User: The target is a peroxiredoxin family protein from Chloracidobacterium.

Target sequence: MVQKVQKQGDPVEFLLPTPNGSPLDAEQLRGKAVLLCFTAHGSPLMRLLLRQMNTIADNHPQVTLCLVLTNSTQPRDRDFISDADLKTWRDQLHLTYPVARDPRGNLLFQRLNLSVIPSFVLLRKDGTVAVKREGLDLTTTLAEQMRADLLRVVQPD

Starting minibinder: SKLSKKEIEERKEEIEELYSDFKYYFNNVIKGGDDSEEDLKAQNRFLSEVANVMGADDEEYLYELMQNDKEKLEKKLEEMIDEFFEKLLKEIQ

Folding the sequences together gives this model.
């Protein structure tokens, strides 16, 4: 007999546009531990953030990383970046993980009750939230802060 | 968790690089920027980032200075950046 599972949160649903046209789909990510990093193009924190994400990629290769940019898609907005410029930027940096968009945080960021960039959301293989972390603690590294959680989410169920 | 000596030195180097990046953006975007749409967008993003990282309570004041007193804005931003990173580097030693 299957006992009712205690609800801690539902699997996170999303379909995020990408500069290539193929969306980042939560359903396609099921079965994988996923780290979503919400940030903005044009931040002076970007170089540090990418280095710290690369360290996580090296130390935790079973975790799927995704970069999610909150920049606007409306040309009149002060944080606008076009898909063409975003593709150029991604390609120049040789990023090995997908880059998706959440313009002004309206598709996922706000629904996750986030208000600060950068923010980090670690999803379990079933799509539920294991960890939410707002902001980057500059007194230590992201890899150290999340090490135990990154190790746990890749364990067999 | 306590960082090893090697990790502390690597972290210090990262923070020094970040400080250099903030100073580069300050010098080229704020002090060196002009009135073009791209430069104004870059300036607004930088003010928001400094406020978010170093002093959220100051964001509205920074925008007022940008409109009314560019010289005072430059001084305030430089003080915020230098003081924040000086404090941060002391904390990780």
């Amino acid at each position: 007999m299957v006992q009712k599972v205690q609800k801690q949160g539902d699997p996170v649903e999303f379909l995020l546009p990408t500069p290539n046209g193929s969306p980042l789909d939560a359903e396609q990510l099921r079965g994988k531990a996923v780290l979503l990093c919400f940030t903005a193009h044009g931040s002076p924190l970007m170089r540090l953030l990418l280095r710290q994400m690369n360290t996580i990629a090296d130390n935790h290769p079973q975790v799927t990383l995704c970069l999610v940019l909150t920049n606007s898609t409306q040309p009149r907005d002060r944080d606008f970046i076009s898909d063409a410029d975003l593709k150029t930027w991604r390609d120049q940096l040789h990023l090995t993980y997908p880059v998706a968009r959440d313009p002004r945080g309206n598709l996922l960021f706000q629904r996750l009750n986030l208000s600060v960039i950068p923010s980090f959301v670690l999803l379990r293989k079933d799509g539920t939230v294991a960890v939410k972390r707002e902001g980057l603690d500059l007194t230590t590294t992201l890899a150290e802060q999340m090490r135990a959680d990154l190790l746990r989410v890749v364990q067999p169920d | 968790s306590k960082l090893s000596k090697k990790e502390i030195e690597e972290r210090k180097e990262e923070i020094e690089e970040l400080y250099s990046d903030f100073k580069y953006y300050f010098n080229n975007v704020i002090k060196g920027g002009d009135d073009s749409e791209e430069d104004l967008k870059a300036q607004n993003r930088f003010l928001s980032e400094v406020a978010n990282v170093m002093g959220a309570d100051d964001e509205e004041y920074l925008y007022e200075l940008m409109q009314n007193d560019k010289e005072k804005l430059e001084k305030k931003l430089e003080e915020m950046i230098d003081e924040f990173f000086e404090k941060l580097l002391k904390e990780i030693q």

Advisor: All structures and binding changes here are computed predictions, not laboratory measurements.

User: What does the first step, L88I in binder helix 4, do?

Advisor: It is predicted to be harmless but brings no gain, so Leu88 stays. Leucine lies against target Leu138 and Thr139, whereas isoleucine reaches only Leu138. The contact with Thr139 seems dispensable.

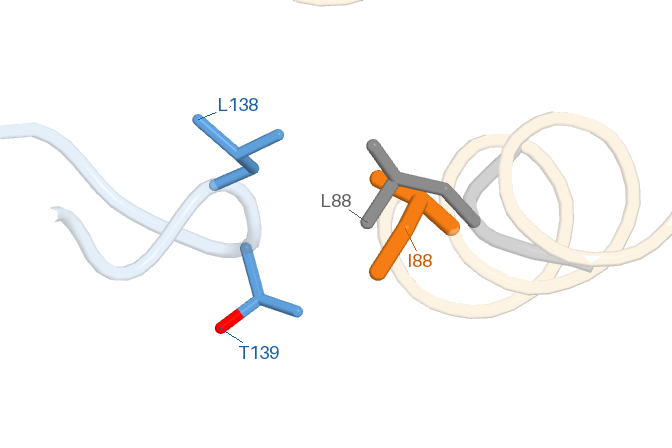
L88I beside target Leu138 and Thr139, with the old side chain gray, the new one orange and target residues blue. Each close-up shows one of several predicted models, with close polar atoms joined by dashes; the description keeps to bonds found in a majority of the models.

User: What about L18F/Y63L, in helices 1 and 3?

Advisor: The pair is predicted to bind worse and is dropped. Binder Leu18 sits against target Leu45 and Leu138, while binder Tyr63 has no consistent contact. The variant cannot be placed reliably on the target. Phenylalanine may be too bulky for this hydrophobic patch, but the effect of Y63L cannot be separated out.

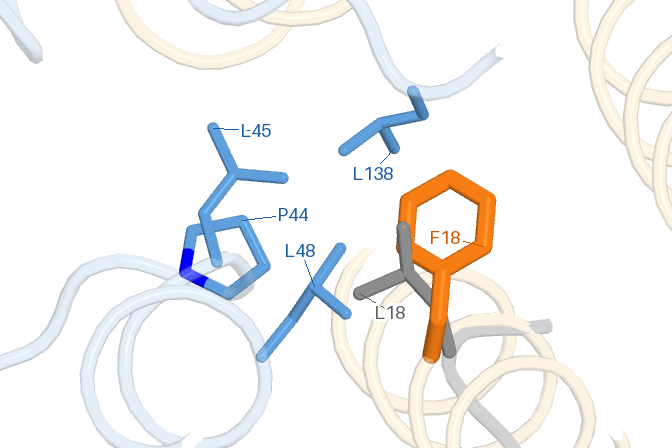
L18F with target Pro44, Leu45, Leu48 and Leu138.

User: And E17Y/D21Q, both in helix 1?

Advisor: This comes out behind in the prediction, so the starting design stands. Binder Glu17 forms salt bridges with target Arg47 and Arg51, and binder Asp21 with Arg47. Both replacements are neutral, and the variant has no dependable binding arrangement. Losing charge pairing with the arginines is a plausible cause.

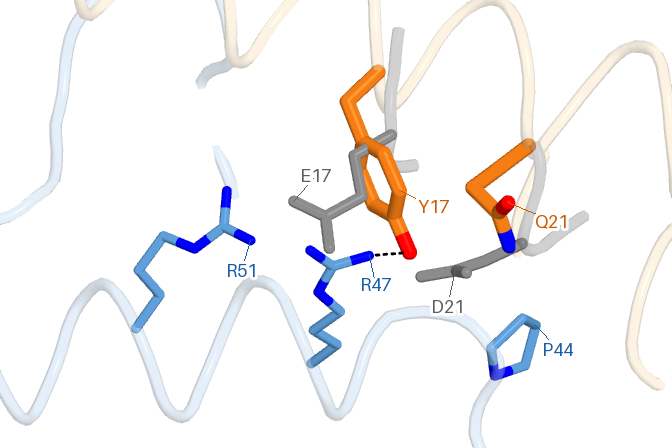
E17Y/D21Q with target Pro44, Arg47 and Arg51.

User: How does N28Y/E38S, in helices 1 and 2, fare?

Advisor: It is predicted to boost binding and becomes the best design so far. The binder gains an aromatic ring and sheds a negative charge, but neither position steadily touches the target before or after. The contacts do not explain the gain.

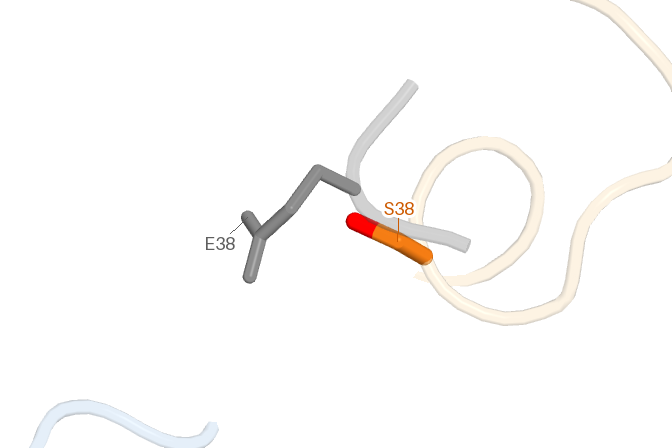
E38S, with no target residue near enough to draw.

User: What happens when A42L is added in helix 2?

Advisor: The design is predicted to bind far better, and the substitution is kept. Alanine has no lasting contact, whereas leucine reaches Arg78 in a target loop. Binder Asn52 also gains contact with target Val116. Arginine has a hydrocarbon stretch beneath its charged tip, and the longer leucine probably gives it a surface to rest on.

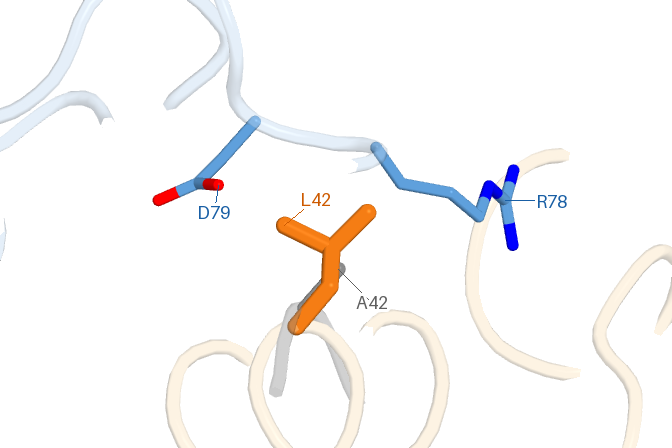
A42L with target Arg78 and Asp79, the old binder overlaid on the new pose.

User: What does F22L/L42N do, across helices 1 and 2?

Advisor: It is far inferior by the score and is discarded. Binder Phe22 covers target Pro44 and Leu45, and binder Leu42 supports target Arg78. With a smaller side chain at one site and a polar amide at the other, the model finds no convincing placement. Poorer nonpolar packing at either could be responsible.

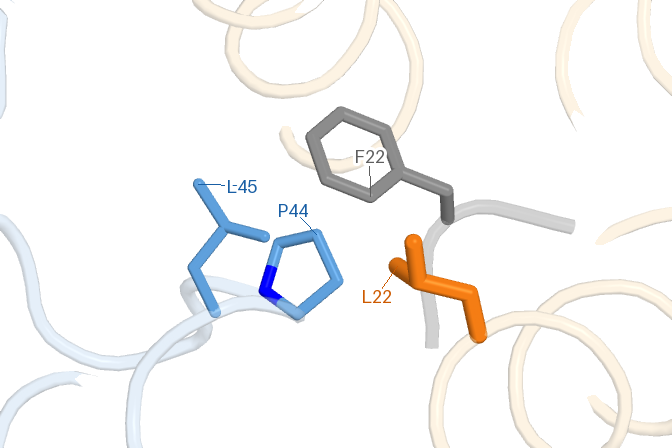
F22L with target Pro44 and Leu45.

User: And V29E, in helix 1?

Advisor: It is predicted to diminish binding sharply, so Val29 stays. Valine only grazes target Arg78, while glutamate makes a salt bridge and a backbone hydrogen bond with it. However, binder Tyr28, which by now has packing and a backbone hydrogen bond with Arg78, loses both, and binder Tyr25 leaves target Ser43. The new charge pair seems to displace a more useful arrangement.

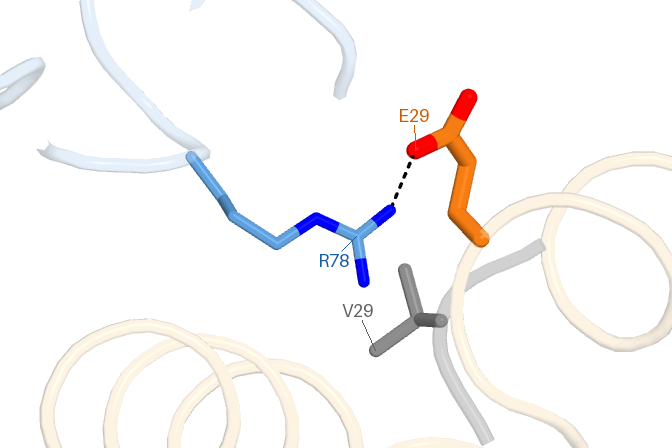
V29E with target Arg78.

User: What comes of K41Y, in helix 2?

Advisor: It comes out ahead in the prediction and is carried forward. Binder Lys41 puts a positive charge near target Arg104, which is also positive. Tyrosine instead lies against Arg104 and target Asp79, so the gain probably reflects both relieved repulsion and added packing.

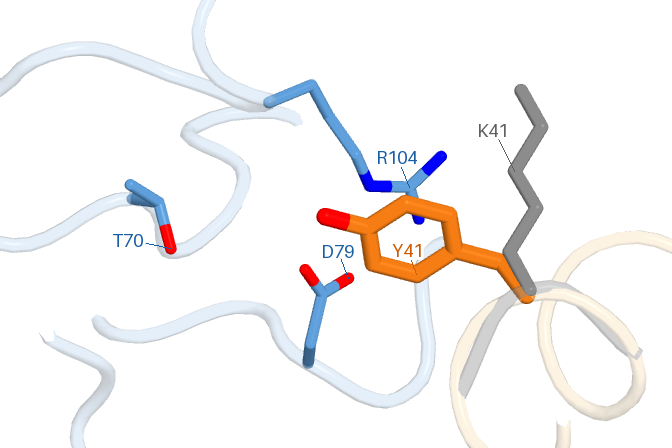
K41Y with target Thr70, Asp79 and Arg104.

User: How about R11Y/R45Y, in helices 1 and 2?

Advisor: The pair is predicted to be very harmful and is dropped. Binder Arg11 donates a hydrogen bond to the backbone of target Leu138, a residue that Tyr11 merely brushes. Binder Arg45 touches target Ala40 and Ile117, while Tyr45 keeps only Ile117. Binder Leu42 gains target Asp79, but binder Glu17 loses its salt bridge to target Arg47, and binder Leu18 loses target Leu48. Either substitution could be unsettling the wider interface.

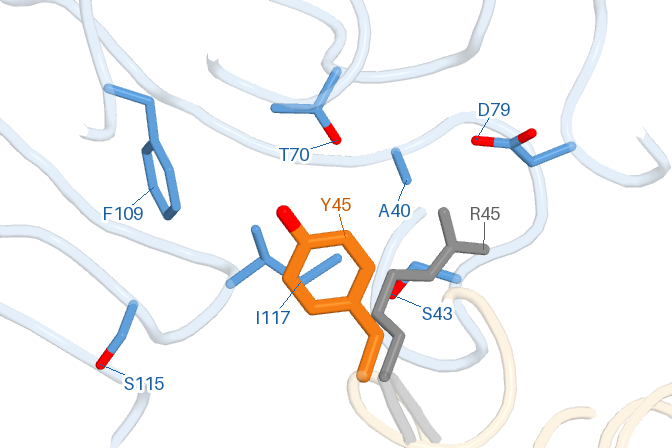
R45Y with target residues including Ala40, Phe109 and Ile117.

User: What does F84L do in helix 4?

Advisor: Predicted binding is about the same, and Phe84 stays. Both side chains meet target Leu138, which suggests that this hydrophobic contact needs no ring. A new hydrogen bond from binder Ser38 to target Arg104 brings no evident advantage.

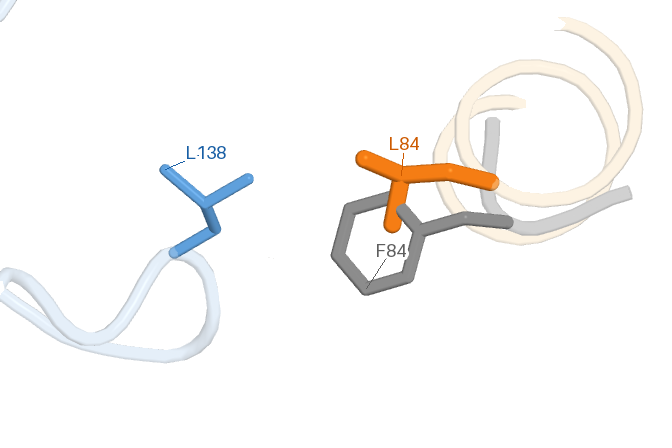
F84L with target Leu138.

User: And D34E, in a binder loop?

Advisor: It comes out level in the prediction and is not adopted. Aspartate has no regular target partner, and the longer glutamate only skims target Arg78, apparently too lightly to matter.

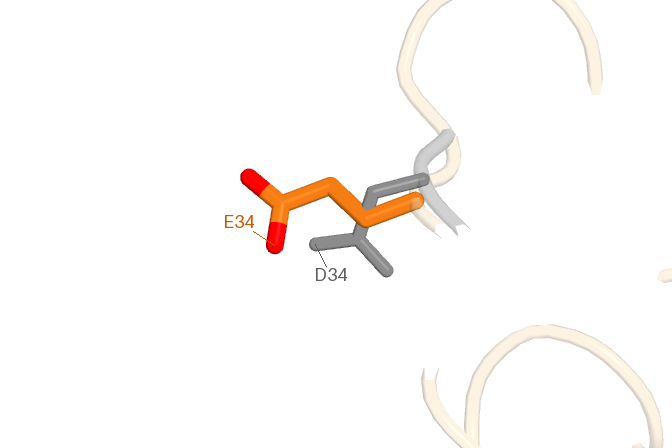
D34E, with no target residue close enough to show.

User: What about L18K/F22V, both in helix 1?

Advisor: This variant is predicted to bind far worse and is set aside. Binder Leu18 nestles among target Leu45, Leu48 and Leu138, next to binder Phe22 on target Pro44 and Leu45. The variant's position on the target is uncertain. Placing a charge among leucines and shrinking the neighboring side chain could each be costly.

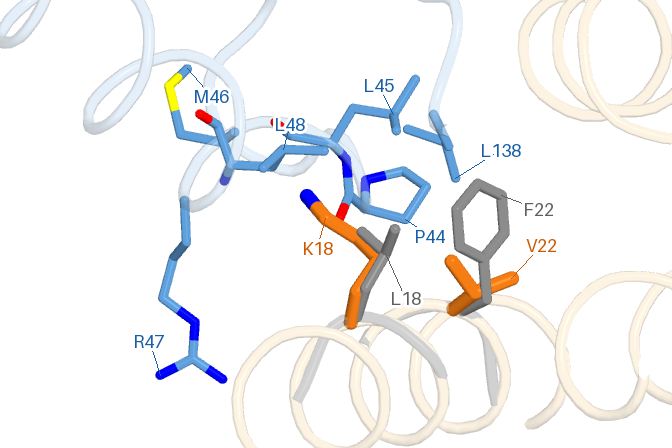
L18K/F22V overlaid on the earlier design's pose, with target residues including Pro44, Leu45, Leu48 and Leu138.

User: How does D34N/R45F, in the loop and helix 2, turn out?

Advisor: It falls far behind in the prediction and is not kept. Binder Asn34 makes only glancing contact with target Arg78. Binder Phe45 retains target Ile117 but trades target Ala40 for Phe109. Both steps with a ring at position 45 fare badly, hinting that flexible, charged arginine suits the site, although neither isolates that substitution.

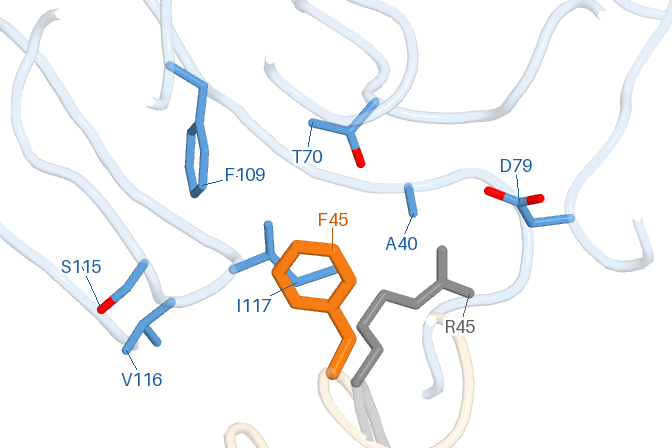
R45F with target residues including Ala40, Phe109 and Ile117.

User: And Y28F, in helix 1?

Advisor: It is predicted to be neutral, so Tyr28 remains. Phenylalanine preserves both the packing and the backbone hydrogen bond with target Arg78, suggesting that the tyrosine hydroxyl contributes little.

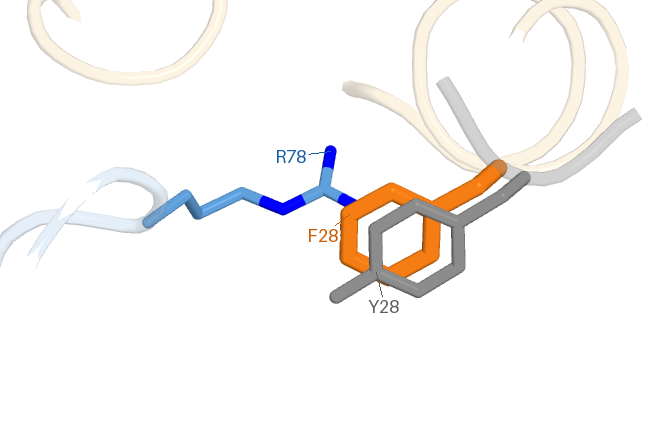
Y28F with target Arg78.

User: What does L18T/S48K do, in helices 1 and 2?

Advisor: It is predicted to be helpful and becomes the best design so far. Binder Ser48 scarcely reaches target Val116, whereas the longer Lys48 hydrogen bonds to the backbone of target Ser115. Binder Thr18 gives up leucine's close packing, only brushing target Pro44, Leu45, Leu48 and Leu138. Binder Phe85 and Leu88 gain contact with target Leu138 and Thr139 respectively, while binder Glu14 loses its salt bridge to target Arg51. The new hydrogen bond may help, or the smaller threonine may let helix 4 settle closer, but neither substitution can be credited alone.

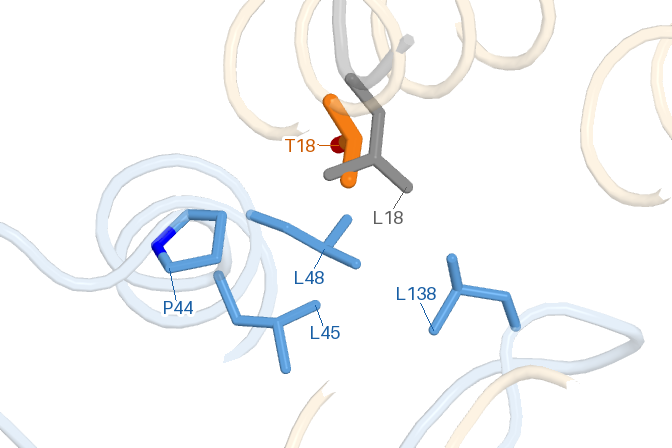
L18T with target Pro44, Leu45, Leu48 and Leu138.

User: How about S38Y/L88T, in helices 2 and 4?

Advisor: It is about equal by the score and is not carried forward. Binder Ser38 hydrogen bonds to the backbone of target Arg78, while Tyr38 lies against target Ser72, Asp77 and Asp79 and hydrogen bonds to Asp79. Binder Leu42 shifts from Arg78 to Asp79, and binder Glu37 pairs with target Arg104. Meanwhile, binder Thr88 lacks leucine's contacts with target Leu138 and Thr139, and binder Lys48 loses its bond to target Ser115. Gains and losses may cancel.

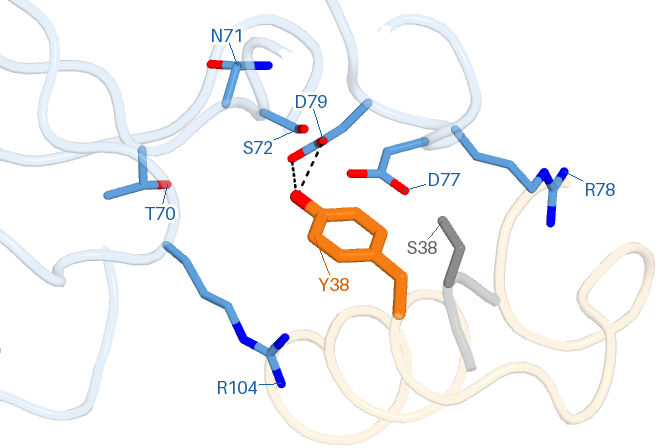
S38Y with target residues including Ser72, Asp77, Arg78 and Asp79.

User: And D39Y, in helix 2?

Advisor: The prediction is essentially unchanged, so Asp39 stays. Aspartate forms a salt bridge with target Arg78, tyrosine offers a hydrogen bond instead, and both rest against it. Binder Ser38 gains packing with Arg78 as binder Tyr28 lets go, so the arginine seems to accept some exchange of partners.

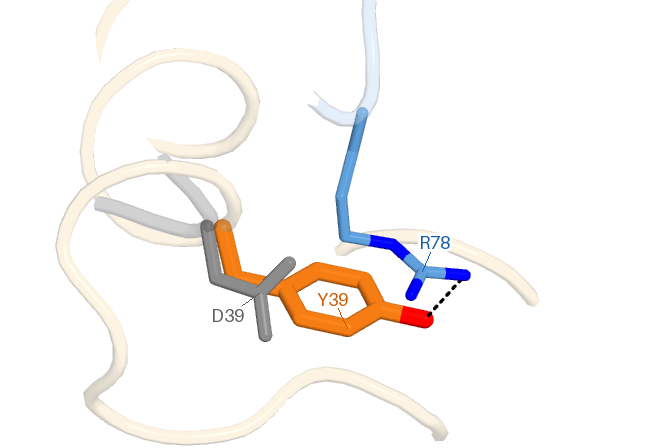
D39Y with target Arg78.

User: What happens with F22D/F46W, in helices 1 and 2?

Advisor: It is predicted to diminish binding greatly and is rejected. Binder Asp22 loses phenylalanine's hold on target Pro44 and Leu45, and the bulkier Trp46 hardly meets Pro44, which Phe46 sits against. Binder Glu17, Asp21 and Tyr25 also lose contacts. Binder Leu3 reaches target Thr139 and Thr140, and binder Glu14 regains its salt bridge to target Arg51, but these apparently cannot offset the disrupted hydrophobic patch.

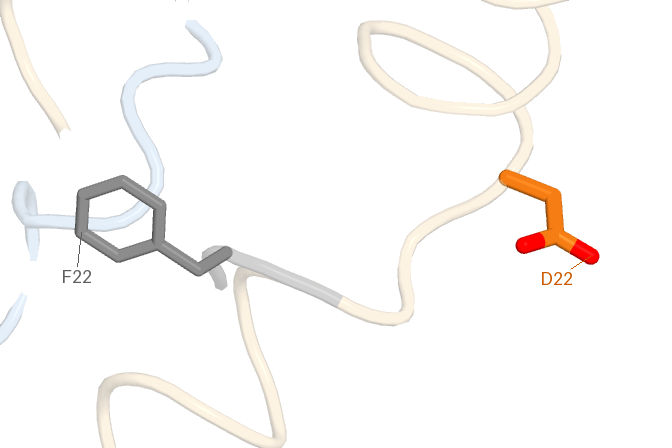
F22D, with the old binder overlaid on the new pose and no target residue near enough to draw.

User: Which design is best overall?

Advisor: The one carrying L18T/N28Y/E38S/K41Y/A42L/S48K. It is predicted to bind far better than the start, and its interface is modelled with confidence.

Final sequence: SKLSKKEIEERKEEIEETYSDFKYYFNYVIKGGDDSESDLYLQNRFLKEVANVMGADDEEYLYELMQNDKEKLEKKLEEMIDEFFEKLLKEIQ

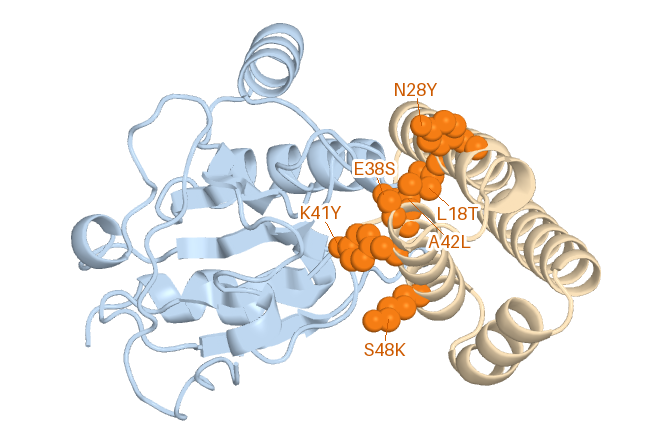
The final complex, with the target pale blue, the binder pale orange and side chains that differ from the start as orange spheres.

User: What does this target want from a binder?

Advisor: The predictions favor hydrophobic cover for target Pro44, Leu45 and Leu138, supplied by binder Phe22, Tyr25, Phe46, Val53, Phe84, Phe85 and Leu88, with some freedom at 84 and 88. Alongside, they favor acids at binder 17 and 21, facing target Arg47 and Arg51.

The clearest single gains come from leucine at binder 42 against target Arg78, and tyrosine at binder 41 against target Asp79 and Arg104. Either tyrosine or phenylalanine at binder 28 suits Arg78. Long hydrogen bond donors at binder 11 and 48 reach the backbone of target loops, and threonine at binder 18 is favored together with Lys48.

The predictions argue against glutamate at binder 29, despite its salt bridge, and lysine at 41. With less certainty, because the evidence comes from paired substitutions, they also disfavor replacing binder Phe22, neutralizing 17 and 21, putting phenylalanine or lysine at 18, and swapping Arg45 for an aromatic residue.